Changing a nanobody against a DUF302 protein

The target is a DUF302 domain-containing protein from Catenuloplanes, possibly one domain of a longer chain. Its site is formed largely by loops, with adjoining stretches of helix and strand, and mixes hydrophobic and charged side chains.

Target sequence: MSATARHLAFALQALGETTNDVAEFLTAGGWTGLRSDGRACPIAIYLSSVVPNISDVYVTPYELVVVTADGEEIDTVLPVGPSDFVSAFDDGAYDDLAAVITDEFGEVTDDLER

Starting nanobody: EVQLVESGGGTVQPGGSLRLSCEVSGTFPRIFEMGWDRQAPGKQRELVATISGLVYKKYADSVKGRFAISRDKDKNTVYLEMNNLKPEDTAVYYCDVLTYNFVLRVFIRSWGQGTQVTVSS

Folding the sequences together gives this model.
């Protein structure tokens, strides 16, 4: 197991065991994100910020894929708490963790269907 | 603050090829997505292709198999290889990038000025 994989496992465990524990952790750290966007959900933003050398991250309720700056790809399963959080967040829960997309002038924009 | 500079547009005959480039510069914490949109006269802007990181690519159905998006591993440059071009590909092509501002806690999508692609017989 690489050093990055160990850091990733530790960072995932720190999120907590229940949906509410995960949400409280993310709120306390200010980790906001986009709904229904595995590259940019609150957990993706958190992991990108606390695990060193991440080039890319993709989070669904069932899968976490991380690509490191060295080109290592880590494909693993989310723990139950984080998984349940992603599902609830994508269904509309925890609005205070939802970020918006703006243009360069700060105006909220509708993103193109992605 | 980001700046996007597109290049590689032009006029070609049907069946021809073009390669668009977009260099992203400026101050930004992290790029989450790079991509290409296009807008033909009288039509809505539409997504053409996106790349997240180095591996996650998406294409509009109308360009699958003909267009290929890529980026340099060590540079913030994204490319669009366009092959077997058709008159309906005529449009202004815009580079875009998605970044995140940790202070404001918002995502910012930025577009370039666009480069014209014209496919005419």
């Amino acid at each position: 197991m690489s050093a990055t994989a160990r850091h990733l496992a530790f960072a995932l465990q720190a999120l907590g065991e229940t949906t509410n524990d995960v949400a409280e952790f993310l709120t306390a750290g200010g980790w906001t994100g986009l709904r229904s966007d595995g590259r940019a959900c609150p957990i993706a933003i958190y992991l990108s910020s606390v695990v060193p050398n991440i080039s890319d991250v993709y989070v669904t309720p069932y899968e976490l894929v991380v690509v490191t700056a060295d080109g290592e790809e880590i494909d693993t399963v989310l723990p139950v708490g984080p998984s349940d959080f992603v599902s609830a967040f994508d269904d509309g829960a925890y609005d205070d963790l939802a970020a918006v997309i703006t243009d360069e002038f700060g105006e909220v924009t509708d993103d193109l269907e992605r | 603050e980001v700046q996007l500079v597109e290049s590689g547009g032009g006029t070609v005959q049907p069946g021809g090829s073009l390669r668009l480039s977009c260099e992203v510069s400026g101050t930004f914490p992290r790029i989450f997505e790079m991509g290409w949109d296009r807008q033909a006269p009288g039509k809505q802007r539409e997504l053409v292709a996106t790349i997240s990181g180095l591996v996650y690519k998406k294409y509009a159905d109308s360009v699958k198999g003909r267009f290929a998006i890529s980026r340099d591993k060590d540079k913030n440059t994204v490319y669009l290889e366009m092959n077997n071009l058709k008159p309906e590909d005529t449009a202004v092509y815009y580079c875009d990038v998605l970044t995140y501002n940790f202070v404001l806690r918002v995502f910012i999508r930025s577009w370039g000025q666009g480069t014209q692609v014209t496919v005419s017989s």

The structures are computed, and every binding outcome is a prediction drawn from them, with nothing measured. Residues are numbered sequentially along each chain, without an antibody numbering scheme. Each round alters the running best and is compared with it.

What does L98N+F102L do in the binder's CDR3? Predicted affinity stays about the same, so neither substitution is kept. Position 98 only grazes target Ile101 with either side chain. Binder Phe102 rests against target Trp31 and Ile45, whereas the smaller leucine just brushes Trp31 and Ser49. Binder Phe32 meanwhile shifts from target Ile45 to Arg39 and Ala40, which may offset the loss.

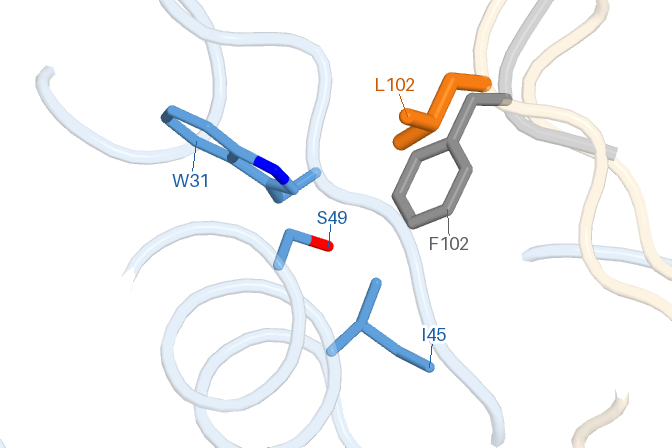
F102L near target Trp31, Ile45 and Ser49, with the old side chain gray, the new one orange and target residues blue. These views use one predicted model apiece and draw its polar contacts as dashes; only those that persist from model to model count as bonds in the text.

How does a charge reversal in CDR1, E33R, fare? The predicted effect is neutral, and Glu33 stays. The glutamate forms salt bridges with target Arg39 and Arg114, while arginine pairs with target Asp37, Asp111 and Glu113. However, binder Asp37, Leu47 and Asp96 all lose hold of target Arg114. One charge network seems to replace another of similar value.

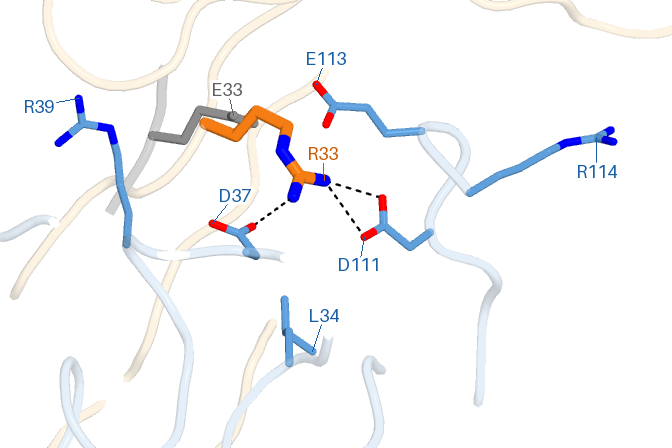
E33R among target Asp37, Arg39, Asp111, Glu113 and Arg114.

What follows from Y56D in CDR2? Predicted affinity rises, and this design becomes the running best. The tyrosine only skims target Asp56, Val65 and Glu73, and the aspartate has no lasting partner in this model. Elsewhere, binder Phe32 settles against target Arg39 and Ala40, and binder Leu98 against Ile101, while some CDR3 contacts lapse. Those same gains accompanied the neutral E33R, so contacts leave the improvement unexplained.

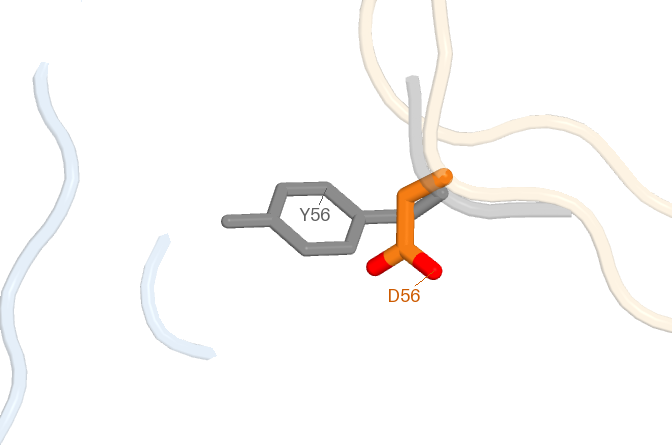
Y56D, with the old binder laid onto the new pose and no target residue near enough to draw.

Does an aspartate in CDR1, F28D, matter? The prediction is essentially unchanged, and Phe28 remains. Neither side chain makes sustained contact with the target, which probably explains why so large a chemical change counts for so little.

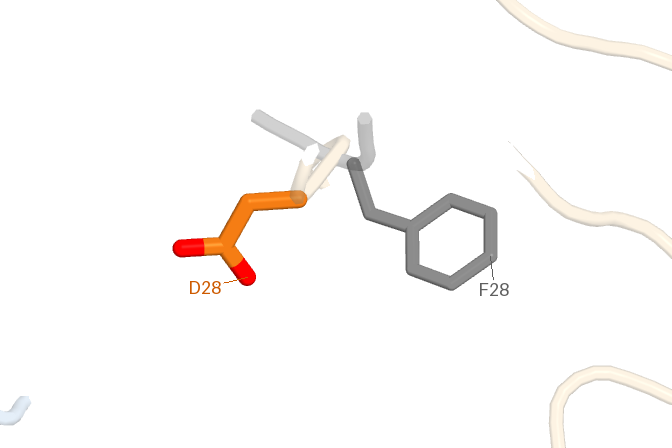
F28D, with the old binder overlaid on the new pose and no target residue within drawing range.

What about S52A+R105Q, in CDR2 and CDR3? The pair comes out ahead in the prediction, and both are carried forward. Binder position 52 lightly touches target Arg39 before and after. Gln105 keeps the arginine's hydrogen bonds to the backbone of target Gly29 and Gly30, but leans on Gly30 instead of Trp31. A neutral amide can supply these bonds without a charge, though the gain cannot be assigned to either substitution.

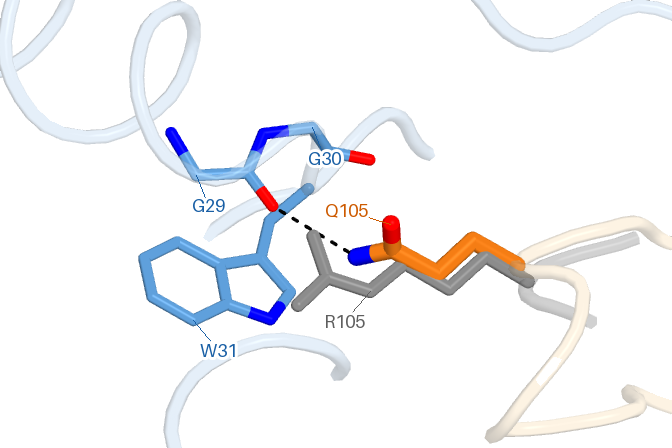
R105Q beside target Gly29, Gly30 and Trp31.

How does the end of CDR3 respond to R109V+S110Y? The result is a poorer predicted binder and is discarded. Valine keeps the backbone hydrogen bond to target Thr102 and sits against Ile101 and Thr109, but gives up the arginine's salt bridge to Asp111 and contact with Arg114. Binder Tyr110 still touches target Glu104, without the serine's hydrogen bond. Either lost polar interaction could be responsible.

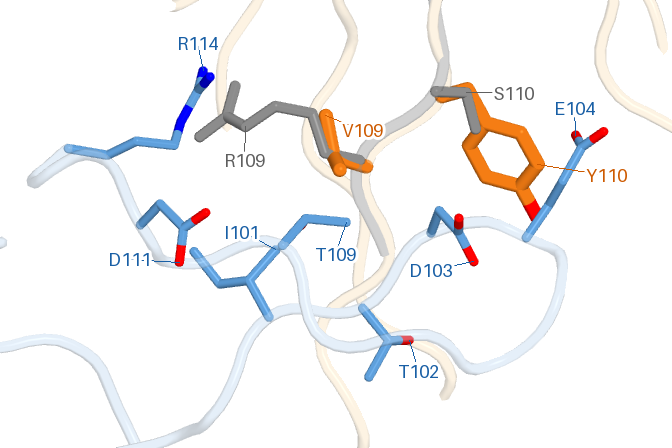
R109V+S110Y with target Ile101, Thr102, Glu104, Thr109, Asp111 and Arg114.

What happens when F32L+F107M replaces phenylalanines in CDR1 and CDR3? Predicted binding holds level, and the running best stands. Binder Leu32 retains target Ile45 but releases Arg39 and Ala40. Binder Phe107 occupies a hydrophobic pocket lined by target Gly33, Leu34, Ala40, Ile45, Ala99 and Ile101. Methionine reaches all but Ala40 and keeps the backbone bond to Thr102, so a flexible nonpolar chain appears to be a passable substitute.

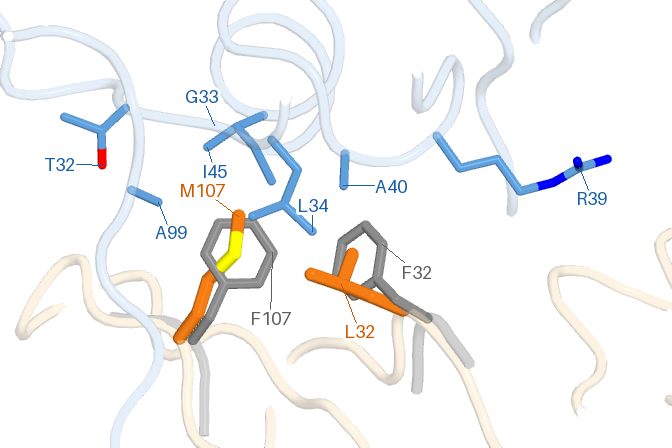
F32L+F107M with target Gly33, Leu34, Arg39, Ala40, Ile45 and Ala99.

Where does Y100R+I108L, both in CDR3, leave the design? It falls behind in the prediction and is dropped. Binder Arg100 touches target Ile45, as tyrosine does, and adds a hydrogen bond to the Thr32 backbone. Leu108 keeps the isoleucine's contacts with target Asp103 and Glu104. Nearby, binder Phe102 leaves target Ser48 and Ser49, and Gln105 loses its bond to Gly29. A charge beside a hydrophobic patch may unsettle the loop, but this round cannot separate the two substitutions.

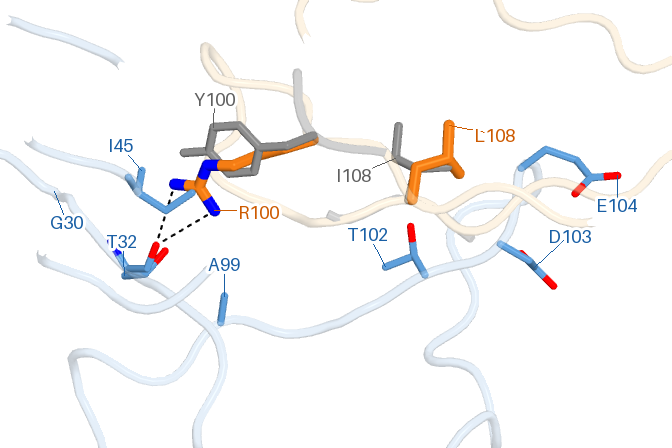
Y100R+I108L near target Thr32, Ile45, Asp103 and Glu104.

What is the effect of R30Y in CDR1? It is predicted to weaken binding, so Arg30 stays. The arginine hydrogen-bonds to target Ser48 and the backbone of Ile54, whereas tyrosine simply lies against Ser55. New hydrogen bonds from binder Tyr100 to target Thr32 apparently fail to compensate. This spot seems to suit a long, flexible hydrogen-bond donor.

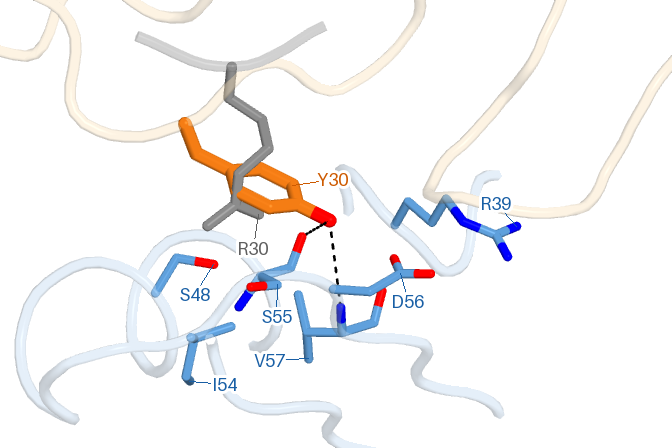
R30Y near target Ser48, Ile54, Ser55 and Asp56.

What does Y100N do in CDR3? Predicted affinity falls, and the tyrosine is retained. The short asparagine loses contact with target Ile45, and binder Phe102 and Gln105 shed the same contacts as in the Arg100 design. Since arginine still reaches Ile45, the tyrosine ring may also matter for holding the loop in shape.

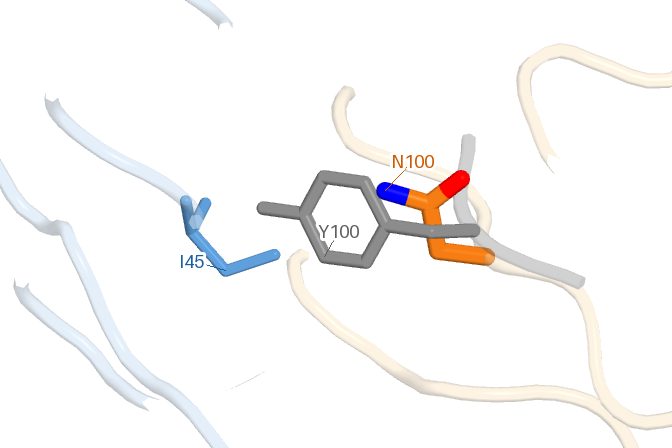
Y100N beside target Ile45.

How does the pocket take F107L? The predicted effect is negligible, and Phe107 remains. Of the target's pocket residues, leucine contacts only Leu34 and Ile101, but it keeps the backbone bond to Thr102 and adds one to Val100. Binder Arg30 gains contacts while Gln105 loses its bonds to the target glycines. As with methionine, nonpolar character and backbone pairing seem to suffice.

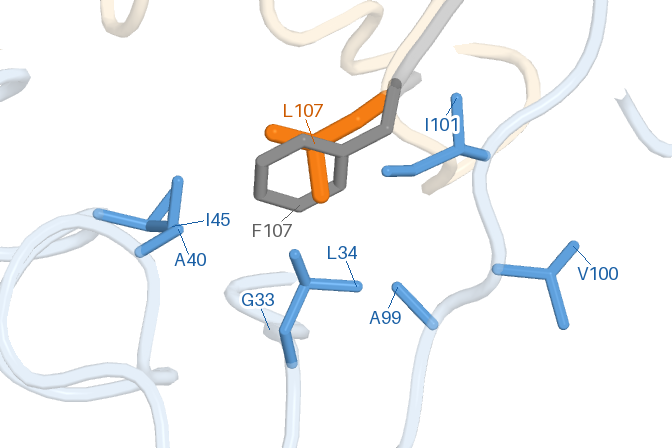
F107L with target Gly33, Leu34, Ala40, Ile45, Val100 and Ile101.

What does I108L do by itself? Predicted affinity hardly moves, and the substitution is not adopted. Leucine stays against target Asp103 and lets go of Glu104, so branching here seems unimportant. This points to Y100R as the likelier cause of the earlier pair's decline.

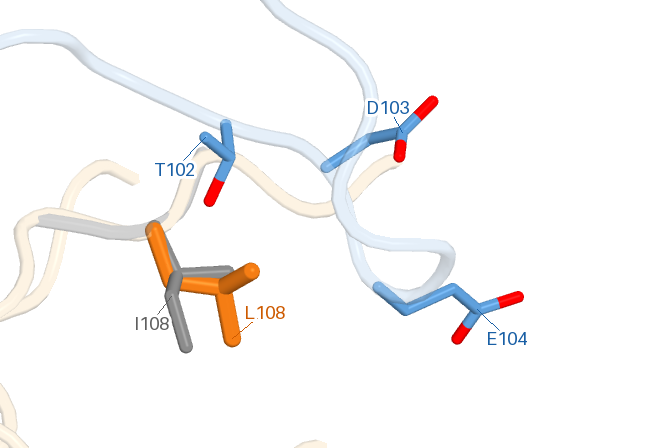
I108L alongside target Thr102, Asp103 and Glu104.

How does CDR3 fare with Y100M+R109E? The predicted effect is strongly negative, and both are rejected. The complex cannot be modelled reliably, so the new contacts are unknown. The pair removes the ring resting on target Ile45 and puts a negative charge where arginine paired with target Asp111. Repulsion is plausible, though either substitution may contribute.

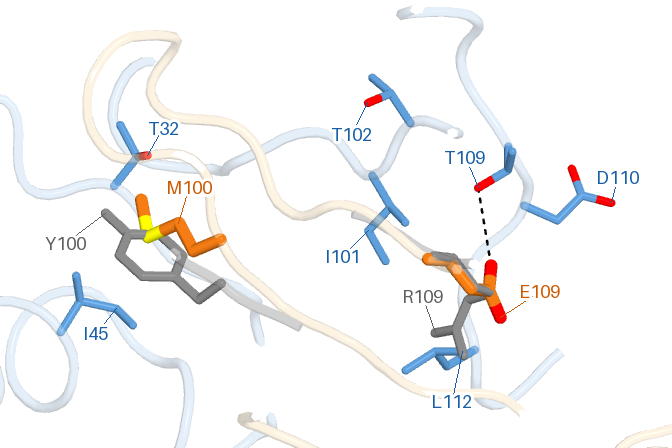
Y100M+R109E with target Thr32, Ile45, Ile101, Thr102 and Asp110.

What comes of R30N in CDR1? This is a poorer predicted binder, so the running best is unchanged. Asparagine can donate hydrogen bonds, yet it finds no stable partner, and the links to target Ser48 and Ile54 disappear. Together with the tyrosine result, this suggests that arginine's reach and charged tip both help.

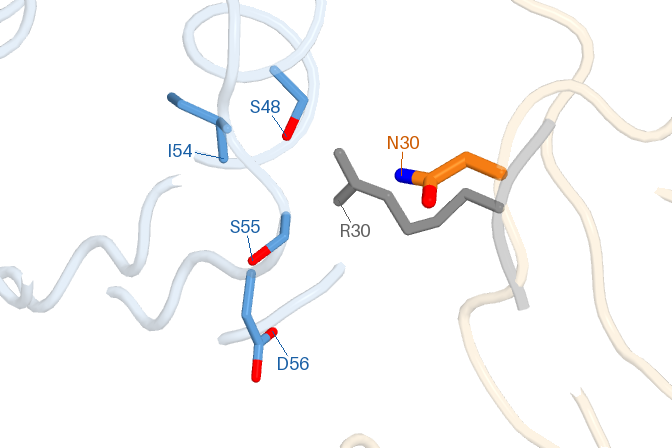
R30N near target Ser48, Ile54, Ser55 and Asp56.

What does adding a hydroxyl through F107Y do? Predicted affinity drops, and phenylalanine is kept. Tyrosine preserves most pocket contacts and the Thr102 backbone bond, and even hydrogen-bonds to the backbone of target Ala40. Because nonpolar leucine and methionine are tolerated, the likely cost is burying a polar group or crowding the pocket. An extra hydrogen bond need not repay that.

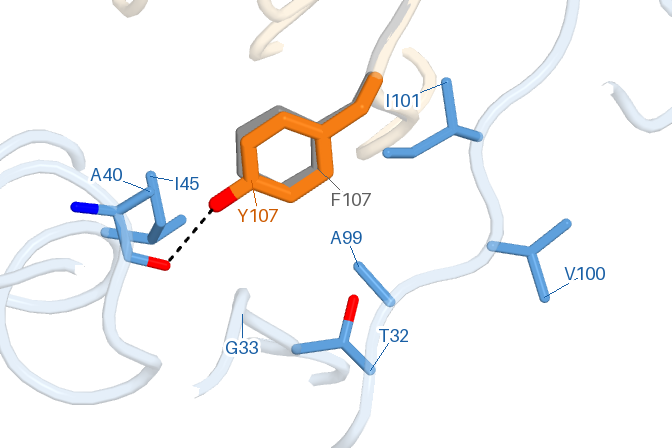
F107Y among target Gly33, Ala40, Ile45, Ala99 and Ile101.

What about R109K, which keeps the positive charge in CDR3? It comes out behind in the prediction and is set aside. Lysine retains the backbone bond to target Thr102, but neither bridges to Asp111 nor lies against Arg114. Charge alone appears insufficient. Arginine's flat guanidinium group can pair with a carboxylate while stacking on another arginine, despite their like charges.

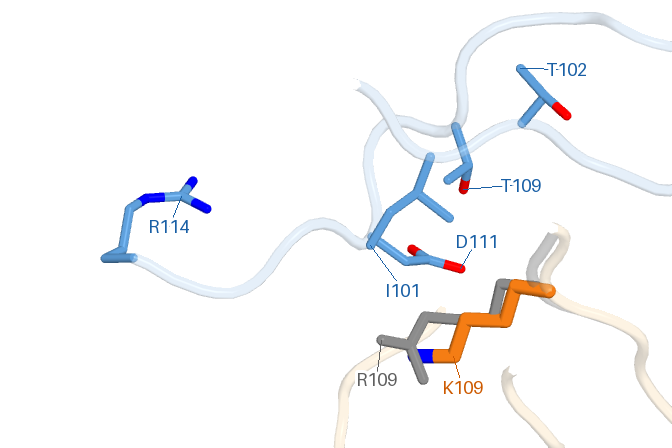
R109K with target Thr102, Asp111 and Arg114.

How do the neighbouring CDR3 substitutions I108N+R109E perform? They are predicted to weaken binding greatly, and neither is kept. No dependable binding arrangement emerges to show what replaces the binder's contacts with target Asp103, Glu104, Thr102 and Asp111. Both steep declines share R109E, which implicates an acid near target Asp111, although that substitution is never tested alone.

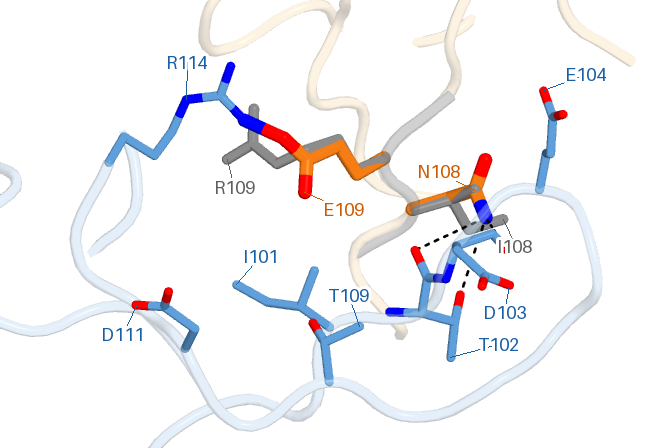
I108N+R109E with target Thr102, Asp103, Glu104, Asp111 and Arg114.

What does F32L do by itself in CDR1? The predicted effect is positive, and it joins the running best. Phenylalanine presses against target Arg39, Ala40 and Ile45, while leucine only grazes the first two. Reduced contact does not explain a gain, though the smaller side chain may give its neighbours room. The level result for F32L+F107M now suggests that methionine may have cancelled this benefit.

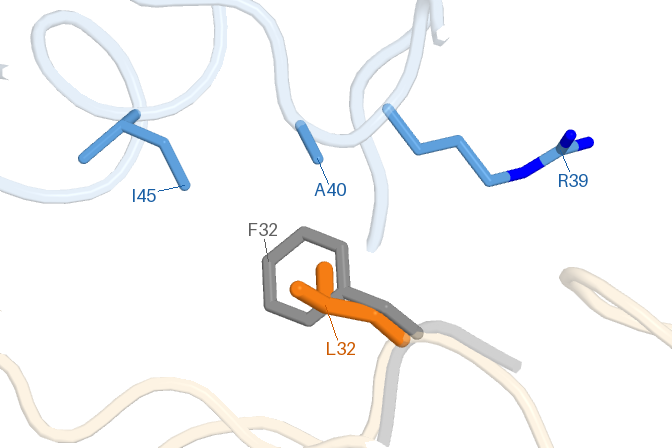
F32L near target Arg39, Ala40 and Ile45.

The overall best carries F32L+S52A+Y56D+R105Q and is a far better predicted binder than the starting nanobody. In its confidently modelled interface, binder Asp56 forms a salt bridge with target Arg39, binder Ala52 rests against that same arginine, and binder Arg30 pairs with target Asp56.

Final nanobody: EVQLVESGGGTVQPGGSLRLSCEVSGTFPRILEMGWDRQAPGKQRELVATIAGLVDKKYADSVKGRFAISRDKDKNTVYLEMNNLKPEDTAVYYCDVLTYNFVLQVFIRSWGQGTQVTVSS

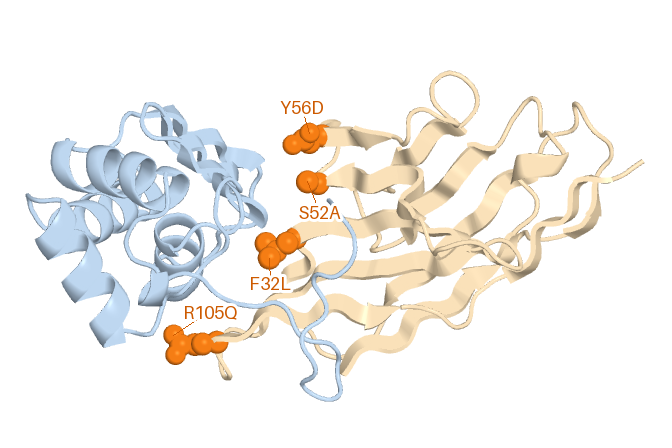
The whole final complex, with the target pale blue, the binder pale orange and side chains that differ from the start as orange spheres.

The predictions favor an interface built on CDR3. Binder position 107 needs a nonpolar side chain for the pocket around target Leu34 and Ile101, with phenylalanine filling it well, and the backbones of positions 107 and 109 pair with target Thr102. Tyrosine is preferred at binder position 100, against target Ile45. So is arginine at 109, beside target Arg114, and at 30, reaching target Ser48.

Around this core, the modelled complex has binder Glu33, Asp37 and Asp96 meeting target Arg114. The predictions also favor aspartate at binder position 56, leucine at 32, and Ala52 together with Gln105, while positions 28 and 108 tolerate the single substitutions tried. They argue against a hydroxyl at 107, asparagine or probably arginine at 100, tyrosine or asparagine at 30, and replacing Arg109, above all with an acid.